# Shaping a nanobody against an Spx/MgsR family regulator

A phenylalanine sits midway along a strand at this site, with a helix alongside and acidic residues just beyond. The target is an Spx/MgsR family RNA polymerase-binding regulatory protein from Alphaproteobacteria. All structures and binding effects here are model predictions, not experimental findings.

Target: MLKMFGLKKCSTCQKAMGYLDEKRKAYHFSDVKEDELSKDQVAKWSKALGGWEKMINRAGYTWRGLPKAETENLTEAKAVTLALKNPSLIRRPLIEHKDGSVTVGFSEKVRGFIG

Starting nanobody: QVQLQESGGGLVMTGGSLRLSCAVSGRNASKVDVAWFRQAPGKEREFVSGMTDVMDKTYSADSVKDRFTISRDKTKNTVYLQMNSLKPEDTAVYYCAASRGSLGPGLQEPKYLPYWGQGTQVTVSS

A model of the two together, with the target as the first chain:
């Protein structure tokens, strides 16, 4: 089963769910502010994506509102902890595919990967 | 945990109407997909109608889509199933079920729904 993570009010998340509905593909969507994320899960996402920089959105309001001490010199461990404290930092939608791969966003490449 | 309680079942004549209620309680009770299933004696549990938390999308089985309407009052954390033009073949125990997050088409499949009510009997007589 495809698992999707994001915010229920995010337009890209809604577009992704609409696409899957149209394709009649089963999925489970979790809102990352409403459901608890585990450290192990977030760490696995970061690893699958190729590092925390691929997982963390540094262009949005949540990142800009964080103290410099919390955002400087990030390691994988620090980034995972930061994402757990601030789930809005995780790029949306984050998709765990049936084959265990992970993608972020809903670009044409992600849609092609889904089929 | 999410807890569900059905109500509104009963005995009704063919052609009549009933409204079932599914009261949702527990942590984040306003943030669930809800689906109605029914099971007649000796038959498998079957999907009736469901509603997603995200985007309020609804799904209904073909056998009921012209007669049953699902709706939600989020201020009361209650999902309703309005059943009109009832037929004897609608006789069953009706269960509501829920999942945190949103399942889309998956809310039609019992295996994806971890929370279930105890059921309410609907009996449609001739």
């Amino acid at each position: 089963m495809l698992k999707m993570f994001g915010l229920k009010k995010c337009s890209t998340c809604q577009k992704a769910m609409g696409y899957l509905d149209e394709k009649r593909k089963a999925y489970h969507f979790s809102d990352v502010k409403e459901d608890e994320l585990s450290k192990d899960q977030v760490a696995k996402w970061s690893k699958a994506l190729g590092g925390w920089e691929k997982m963390i959105n540094r262009a949005g309001y949540t990142w800009r509102g964080l103290p410099k001490a919390e955002t400087e010199n990030l390691t994988e461990a620090k980034a995972v902890t930061l994402a757990l404290k601030n789930p809005s930092l995780i790029r949306r939608p984050l998709i765990e595919h049936k084959d265990g791969s992970v993608t972020v966003g809903f670009s044409e490449k992600v849609r092609g990967f889904i089929g | 945990q999410v807890q569900l309680q059905e109500s509104g079942g009963g005995l009704v004549m063919t052609g009549g109407s009933l409204r079932l209620s599914c009261a949702v309680s527990g942590r984040n009770a306003s943030k669930v997909d809800v689906a109605w299933f029914r099971q007649a004696p000796g038959k498998e549990r079957e999907f009736v109608s469901g509603m997603t938390d995200v985007m309020d999308k609804t799904y209904s089985a073909d056998s009921v889509k012209d007669r049953f309407t699902i709706s939600r009052d989020k201020t009361k954390n209650t999902v309703y199933l309005q059943m009109n033009s009832l037929k004897p073949e609608d006789t069953a125990v009706y269960y509501c079920a829920a999942s945190r997050g949103s399942l889309g088409p998956g809310l039609q499949e019992p295996k994806y729904l971890p929370y279930w009510g105890q059921g309410t009997q609907v009996t449609v007589s001739s």

Numbering is sequential along each chain rather than by an antibody scheme. The phenylalanine is the target's F29, in the strand Y27–D31; the helix carries Q14, M17 and D21. Replaced residues always belong to the binder, and the partners they touch to the target.

## G101S + S102N + P105R + Y112N

In CDR3, G101 grazes H28 and F29, S102 pairs its backbone with F29, P105 rests against D21 and Y27, and Y112 against M1. Predicted affinity falls sharply relative to the starting design. S101 hydrogen-bonds to H28, N102 adds a bond to Y27, and N112 lets go of M1. R105 forms a salt bridge with D21 but approaches R24, and that repulsion may contribute.

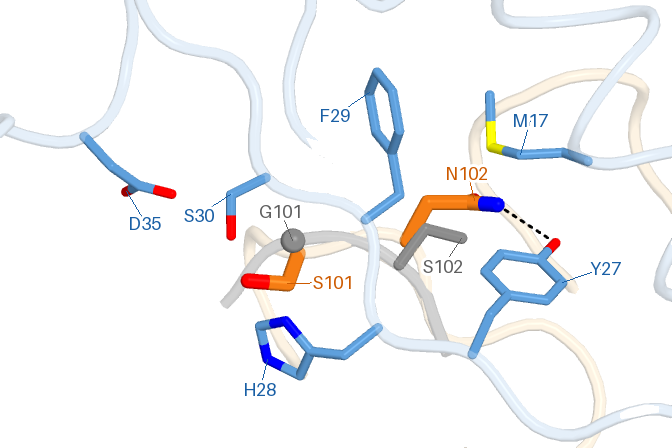
S102N and G101S near Y27, H28 and F29, with old side chains gray, new ones orange and target residues blue. The close-ups each come from a single predicted structure, whose polar contacts are dashed; only those that persist from model to model count as bonds in the text.

## V54I + M55L + G101Y + S102G

In CDR2, V54 touches K8, M17 and F29, and M55 touches Q14; G101 and S102 face the strand. Of the starting design and this mutant, the better predicted binder is the mutant, which goes forward. I54 adds Q14, L55 adds M17, and G102 keeps the backbone pairing. Y101 spreads over H28, F29, S30 and D35, plausibly filling space that glycine left empty, though the credit cannot be divided.

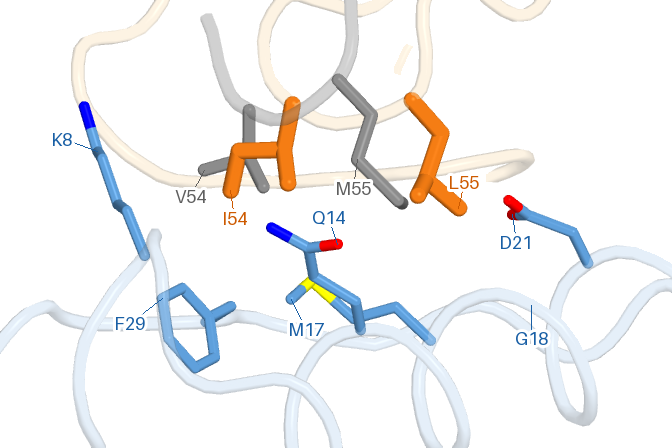
V54I and M55L beside K8, Q14, M17 and F29.

## P105W + Y112R

P105 now lies along D21 and the stretch R24–Y27, while Y112 touches M1. Swap in this pair and the nanobody ends up a stronger predicted binder, so both are kept. W105 covers D21, R24 and K25, with hydrogen bonds involving its own backbone and that of K25. R112 bonds to the backbone of Y27. The broad indole probably suits the long aliphatic stems of R24 and K25.

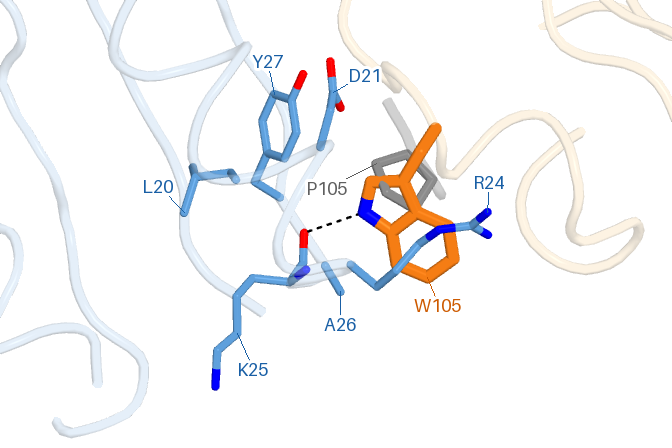
P105W against D21, R24 and K25.

## V34M + Y101N + G102S + W105I

The binder's V34 has no steady partner, Y101 spans K8, the strand and D35, G102 pairs with F29, and W105 covers D21, R24 and K25. Modelled affinity drops steeply against the best design so far. M34 still touches nothing, S102 keeps the pairing, and I105 retains only R24. N101 bonds to H28, S30 and D35, but these bonds apparently cannot make up for two lost aromatic surfaces.

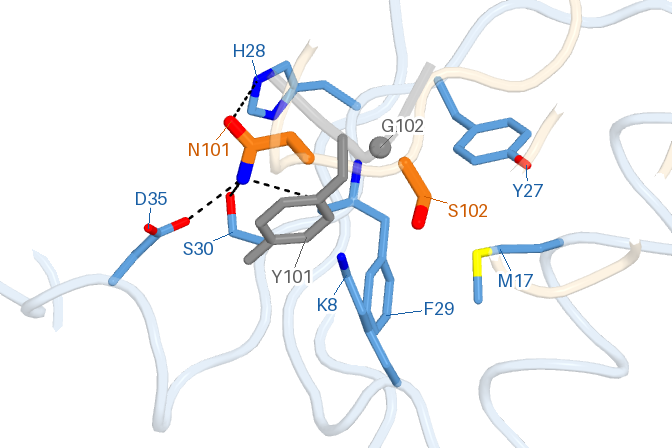
Y101N and G102S along H28, F29, S30 and D35.

## D53Y + R112W

D53 forms a salt bridge with K8, and R112 bonds to the Y27 backbone. Between this mutant and the best design so far, the prediction favors neither, and nothing is carried forward. Y53 trades K8 for contact and a hydrogen bond with E34, while W112 settles against M1. The exchanges may roughly cancel.

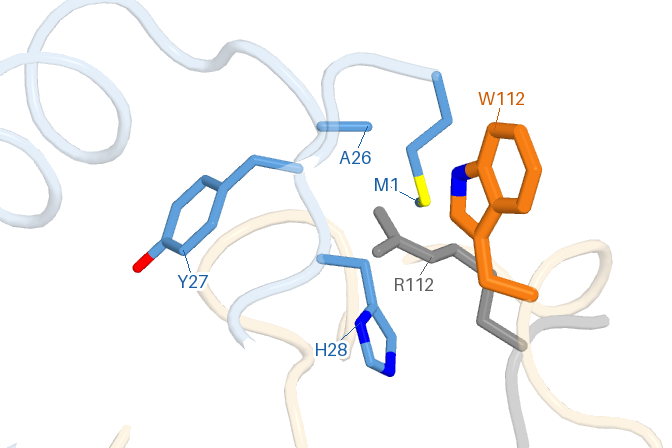
R112W near M1, A26, Y27 and H28.

## R100K + W105I

R100 makes a salt bridge with D35, and W105 covers D21, R24 and K25. With these replacements, the nanobody is expected to bind more weakly, and they are dropped. K100 preserves the bridge, whereas I105 loses K25, and R112 loses its bond to Y27. The smaller side chain at 105 is the likelier cause.

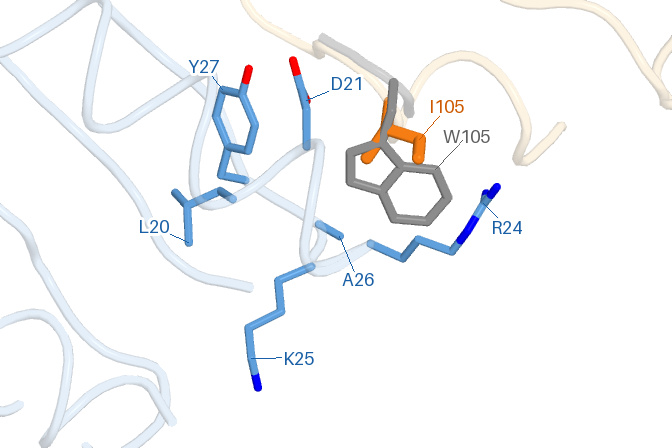
W105I beside D21, R24 and K25.

## L55S + R100Y

L55 leans on Q14, and R100 pairs with D35. Computed affinity decreases, leaving the best design so far in place. S55 has no steady partner, and Y100 hydrogen-bonds to D35 without offering it a positive charge. Either loss could account for the decline.

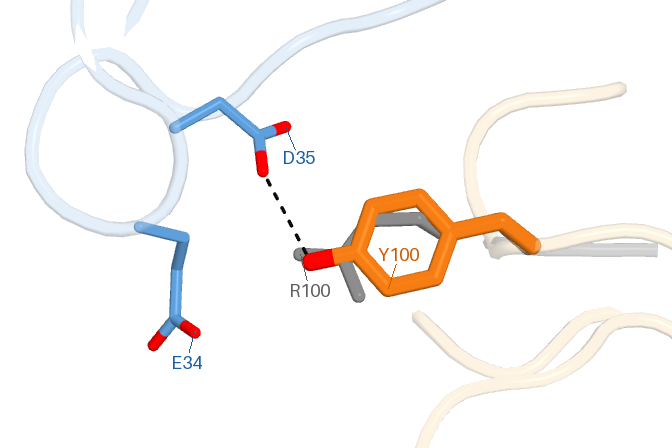
R100Y next to E34 and D35.

## I54Y + Y101H

I54 sits among K8, M17 and F29, while Y101 runs along the strand to D35. Neither the mutant nor the best design so far is the clearly better predicted binder, so the latter stays. Y54 shifts toward K8, K9 and Q14. H101 bonds to H28 and D35 and lies against S30, suggesting that another polar ring can do much of tyrosine's job.

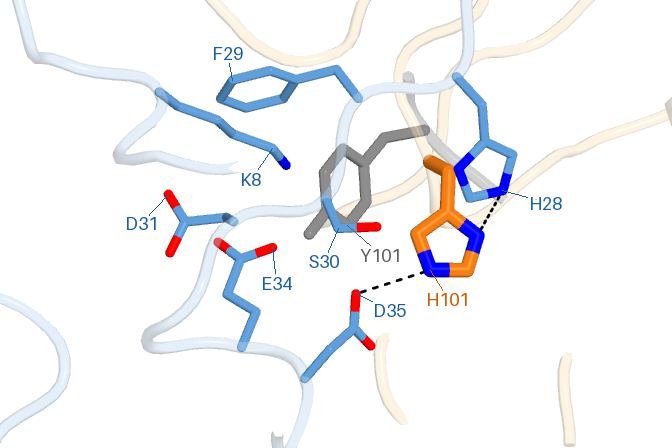
Y101H near H28, F29, S30 and D35.

## Y101I + G104I

Y101 has extensive strand contacts, and G104 just brushes D21 and Y27. Put isoleucine at both and predicted binding is far weaker. The mutant cannot be placed reliably, so there are no new contacts to read. Losing tyrosine's ring and hydroxyl could hurt, as could crowding the loop at 104.

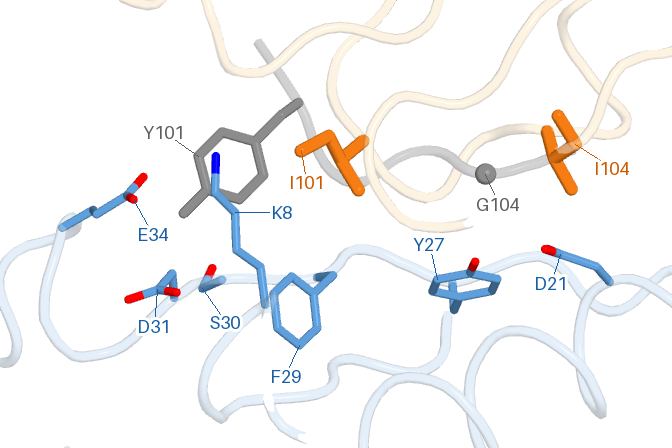
Y101I and G104I with D21, Y27, F29 and S30.

## K31T + I54M + G102Y + W105A

The binder's K31, in CDR1, forms a salt bridge with E34; I54 touches K8, M17 and F29; G102 pairs with F29; and W105 covers D21, R24 and K25. Predicted affinity falls a long way, and the binding geometry becomes uncertain. Removing a charge and an indole while adding bulk beside the strand leaves several possible causes.

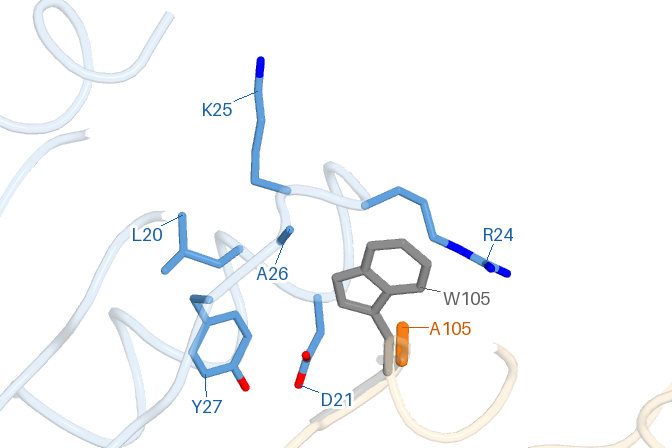
W105A near D21, R24 and K25, with the mutant laid onto the earlier design's pose.

## L55N + Y59K

L55 touches Q14, and Y59, also in CDR2, hydrogen-bonds to D21. The best design so far is much the better predicted binder. Neither N55 nor K59 finds a steady partner, so both helix contacts vanish. Evidently a positive charge at 59 does not guarantee a bridge to D21.

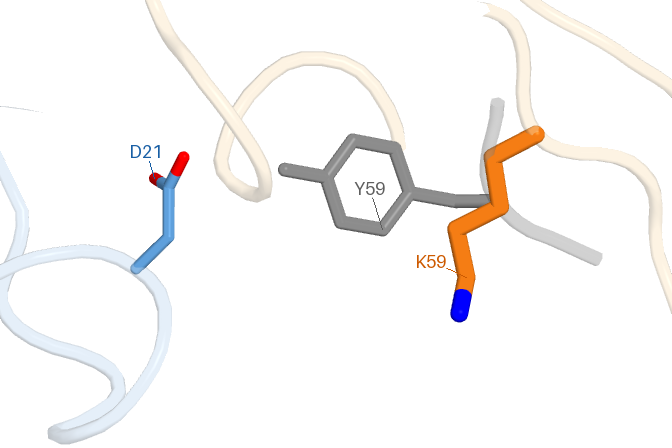
Y59K beside D21.

## K57R + G102Y

K57, in CDR2, forms a salt bridge with D21, and G102 pairs with F29. Introduce these two and the modelled binding becomes much weaker. R57 keeps the bridge, and Y102 keeps the pairing while reaching E34. However, the binder's Y101 loses its side-chain contacts with K8 and F29, which suggests that bulk at 102 displaces its neighbor.

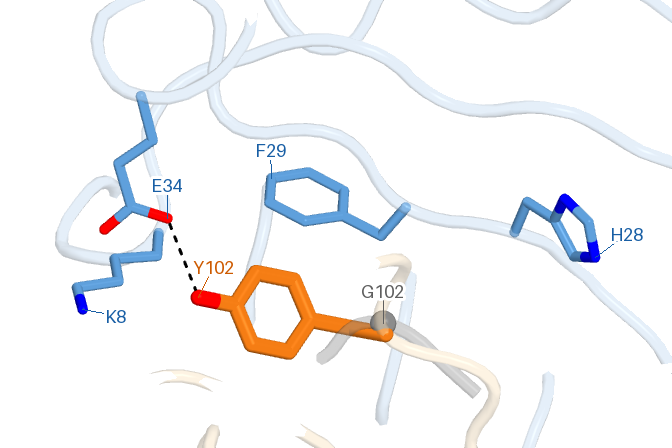
G102Y among K8, H28, F29 and E34.

## G102S + W105I

G102 meets F29 through backbone alone, and W105 covers D21, R24 and K25. Expected affinity decreases greatly. I105 loses K25, and S102 presses against F29 while Y101 again slips off K8 and F29. The drop exceeds that of R100K + W105I, hinting that even serine is costly beside the tyrosine.

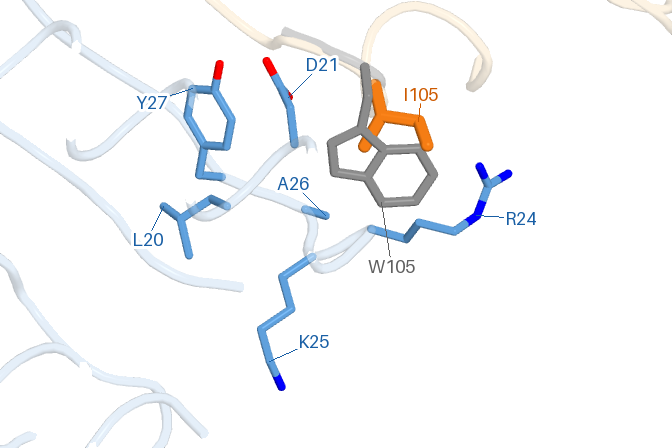
W105I with D21, R24, K25 and Y27.

## D53Y + G104A

D53 pairs with K8, and G104 passes lightly by D21 and Y27. Of the two designs, the best so far wins by a wide predicted margin, and the mutant has no dependable placement. Since D53Y was tolerated alongside R112W, suspicion falls on alanine: the loop may need glycine's small size or backbone freedom.

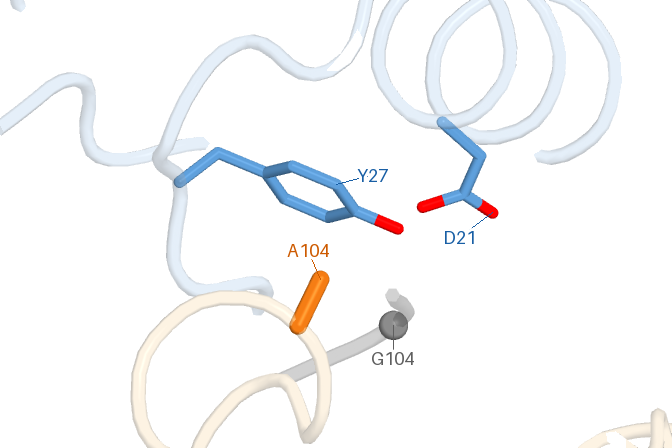
G104A near D21 and Y27, with the mutant laid onto the earlier design's pose.

## I54V + Y59R

I54 touches K8, M17 and F29, and Y59 bonds to D21. Make these replacements and the result is a far weaker predicted binder. V54 exchanges F29 for Q14. R59 misses D21 and sits near R24, while the binder's K57 loses its bridge to D21. Repulsion and a loosened hold on the helix are plausible causes.

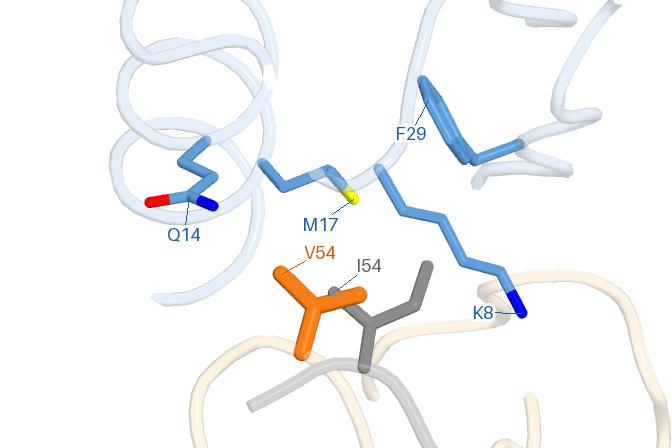
I54V among K8, Q14, M17 and F29.

## R100K + K111E

R100 pairs with D35, while K111, in CDR3, has no steady target contact. Predicted affinity increases, and this mutant becomes the best design so far. K100 keeps the salt bridge and E111 remains unengaged, so the contacts do not explain the gain. A change in overall charge or loop shape is possible.

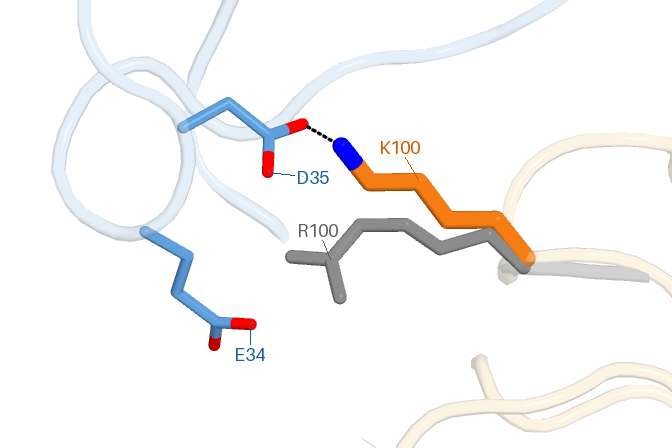
R100K beside E34 and D35.

## L55V + W105N

L55 rests on Q14, and W105 covers D21, R24 and K25. The better predicted binder, by far, is the best design so far. V55 scarcely reaches Q14. N105 hydrogen-bonds to D21 and the K25 backbone but lacks the indole's broad contact, suggesting that hydrogen bonds alone are insufficient here.

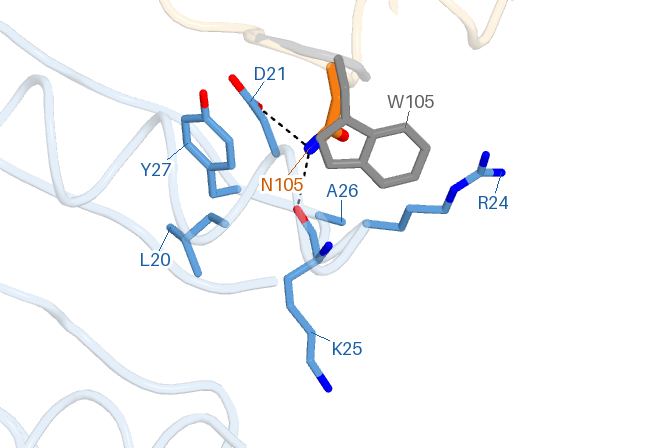
W105N against D21, R24 and K25.

## The final design

The best design overall carries V54I + M55L + R100K + G101Y + S102G + P105W + K111E + Y112R. It is predicted to bind far better than the starting nanobody, with a confidently modelled interface.

Final nanobody: QVQLQESGGGLVMTGGSLRLSCAVSGRNASKVDVAWFRQAPGKEREFVSGMTDILDKTYSADSVKDRFTISRDKTKNTVYLQMNSLKPEDTAVYYCAASKYGLGWGLQEPERLPYWGQGTQVTVSS

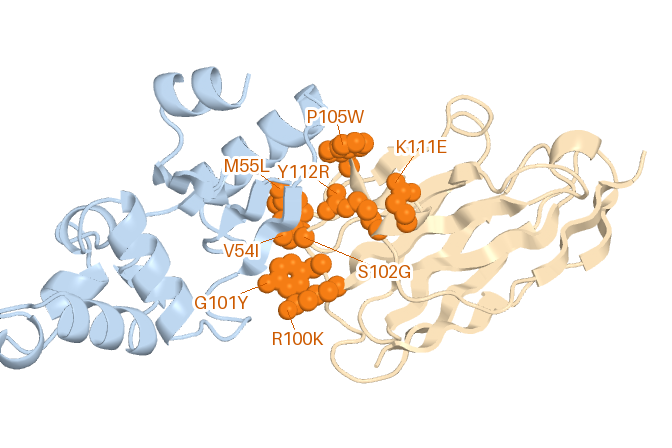
The whole final complex, target pale blue and binder pale orange, with side chains that differ from the start as orange spheres.

## What this target wants

The predictions favor a CDR3 that pairs its backbone with F29 through glycine at 102, keeps glycine at 104, and supplies two aromatic surfaces. These are tyrosine, or possibly histidine, at 101 along the strand, and tryptophan at 105 over D21, R24 and K25.

They also favor sizeable hydrophobic side chains at binder positions 54 and 55 against the helix, with Y59 bonding to D21. Complementary charges surround this core: the binder's K31, K57 and K100 meet the target's E34, D21 and D35. Positions 53 and 112 appear more permissive.

The predictions argue against side chains at 102 or 104, smaller residues at 55 or 105, and positive charge at 59 or near the target's R24. Because replacements always came in groups, each preference remains an inference.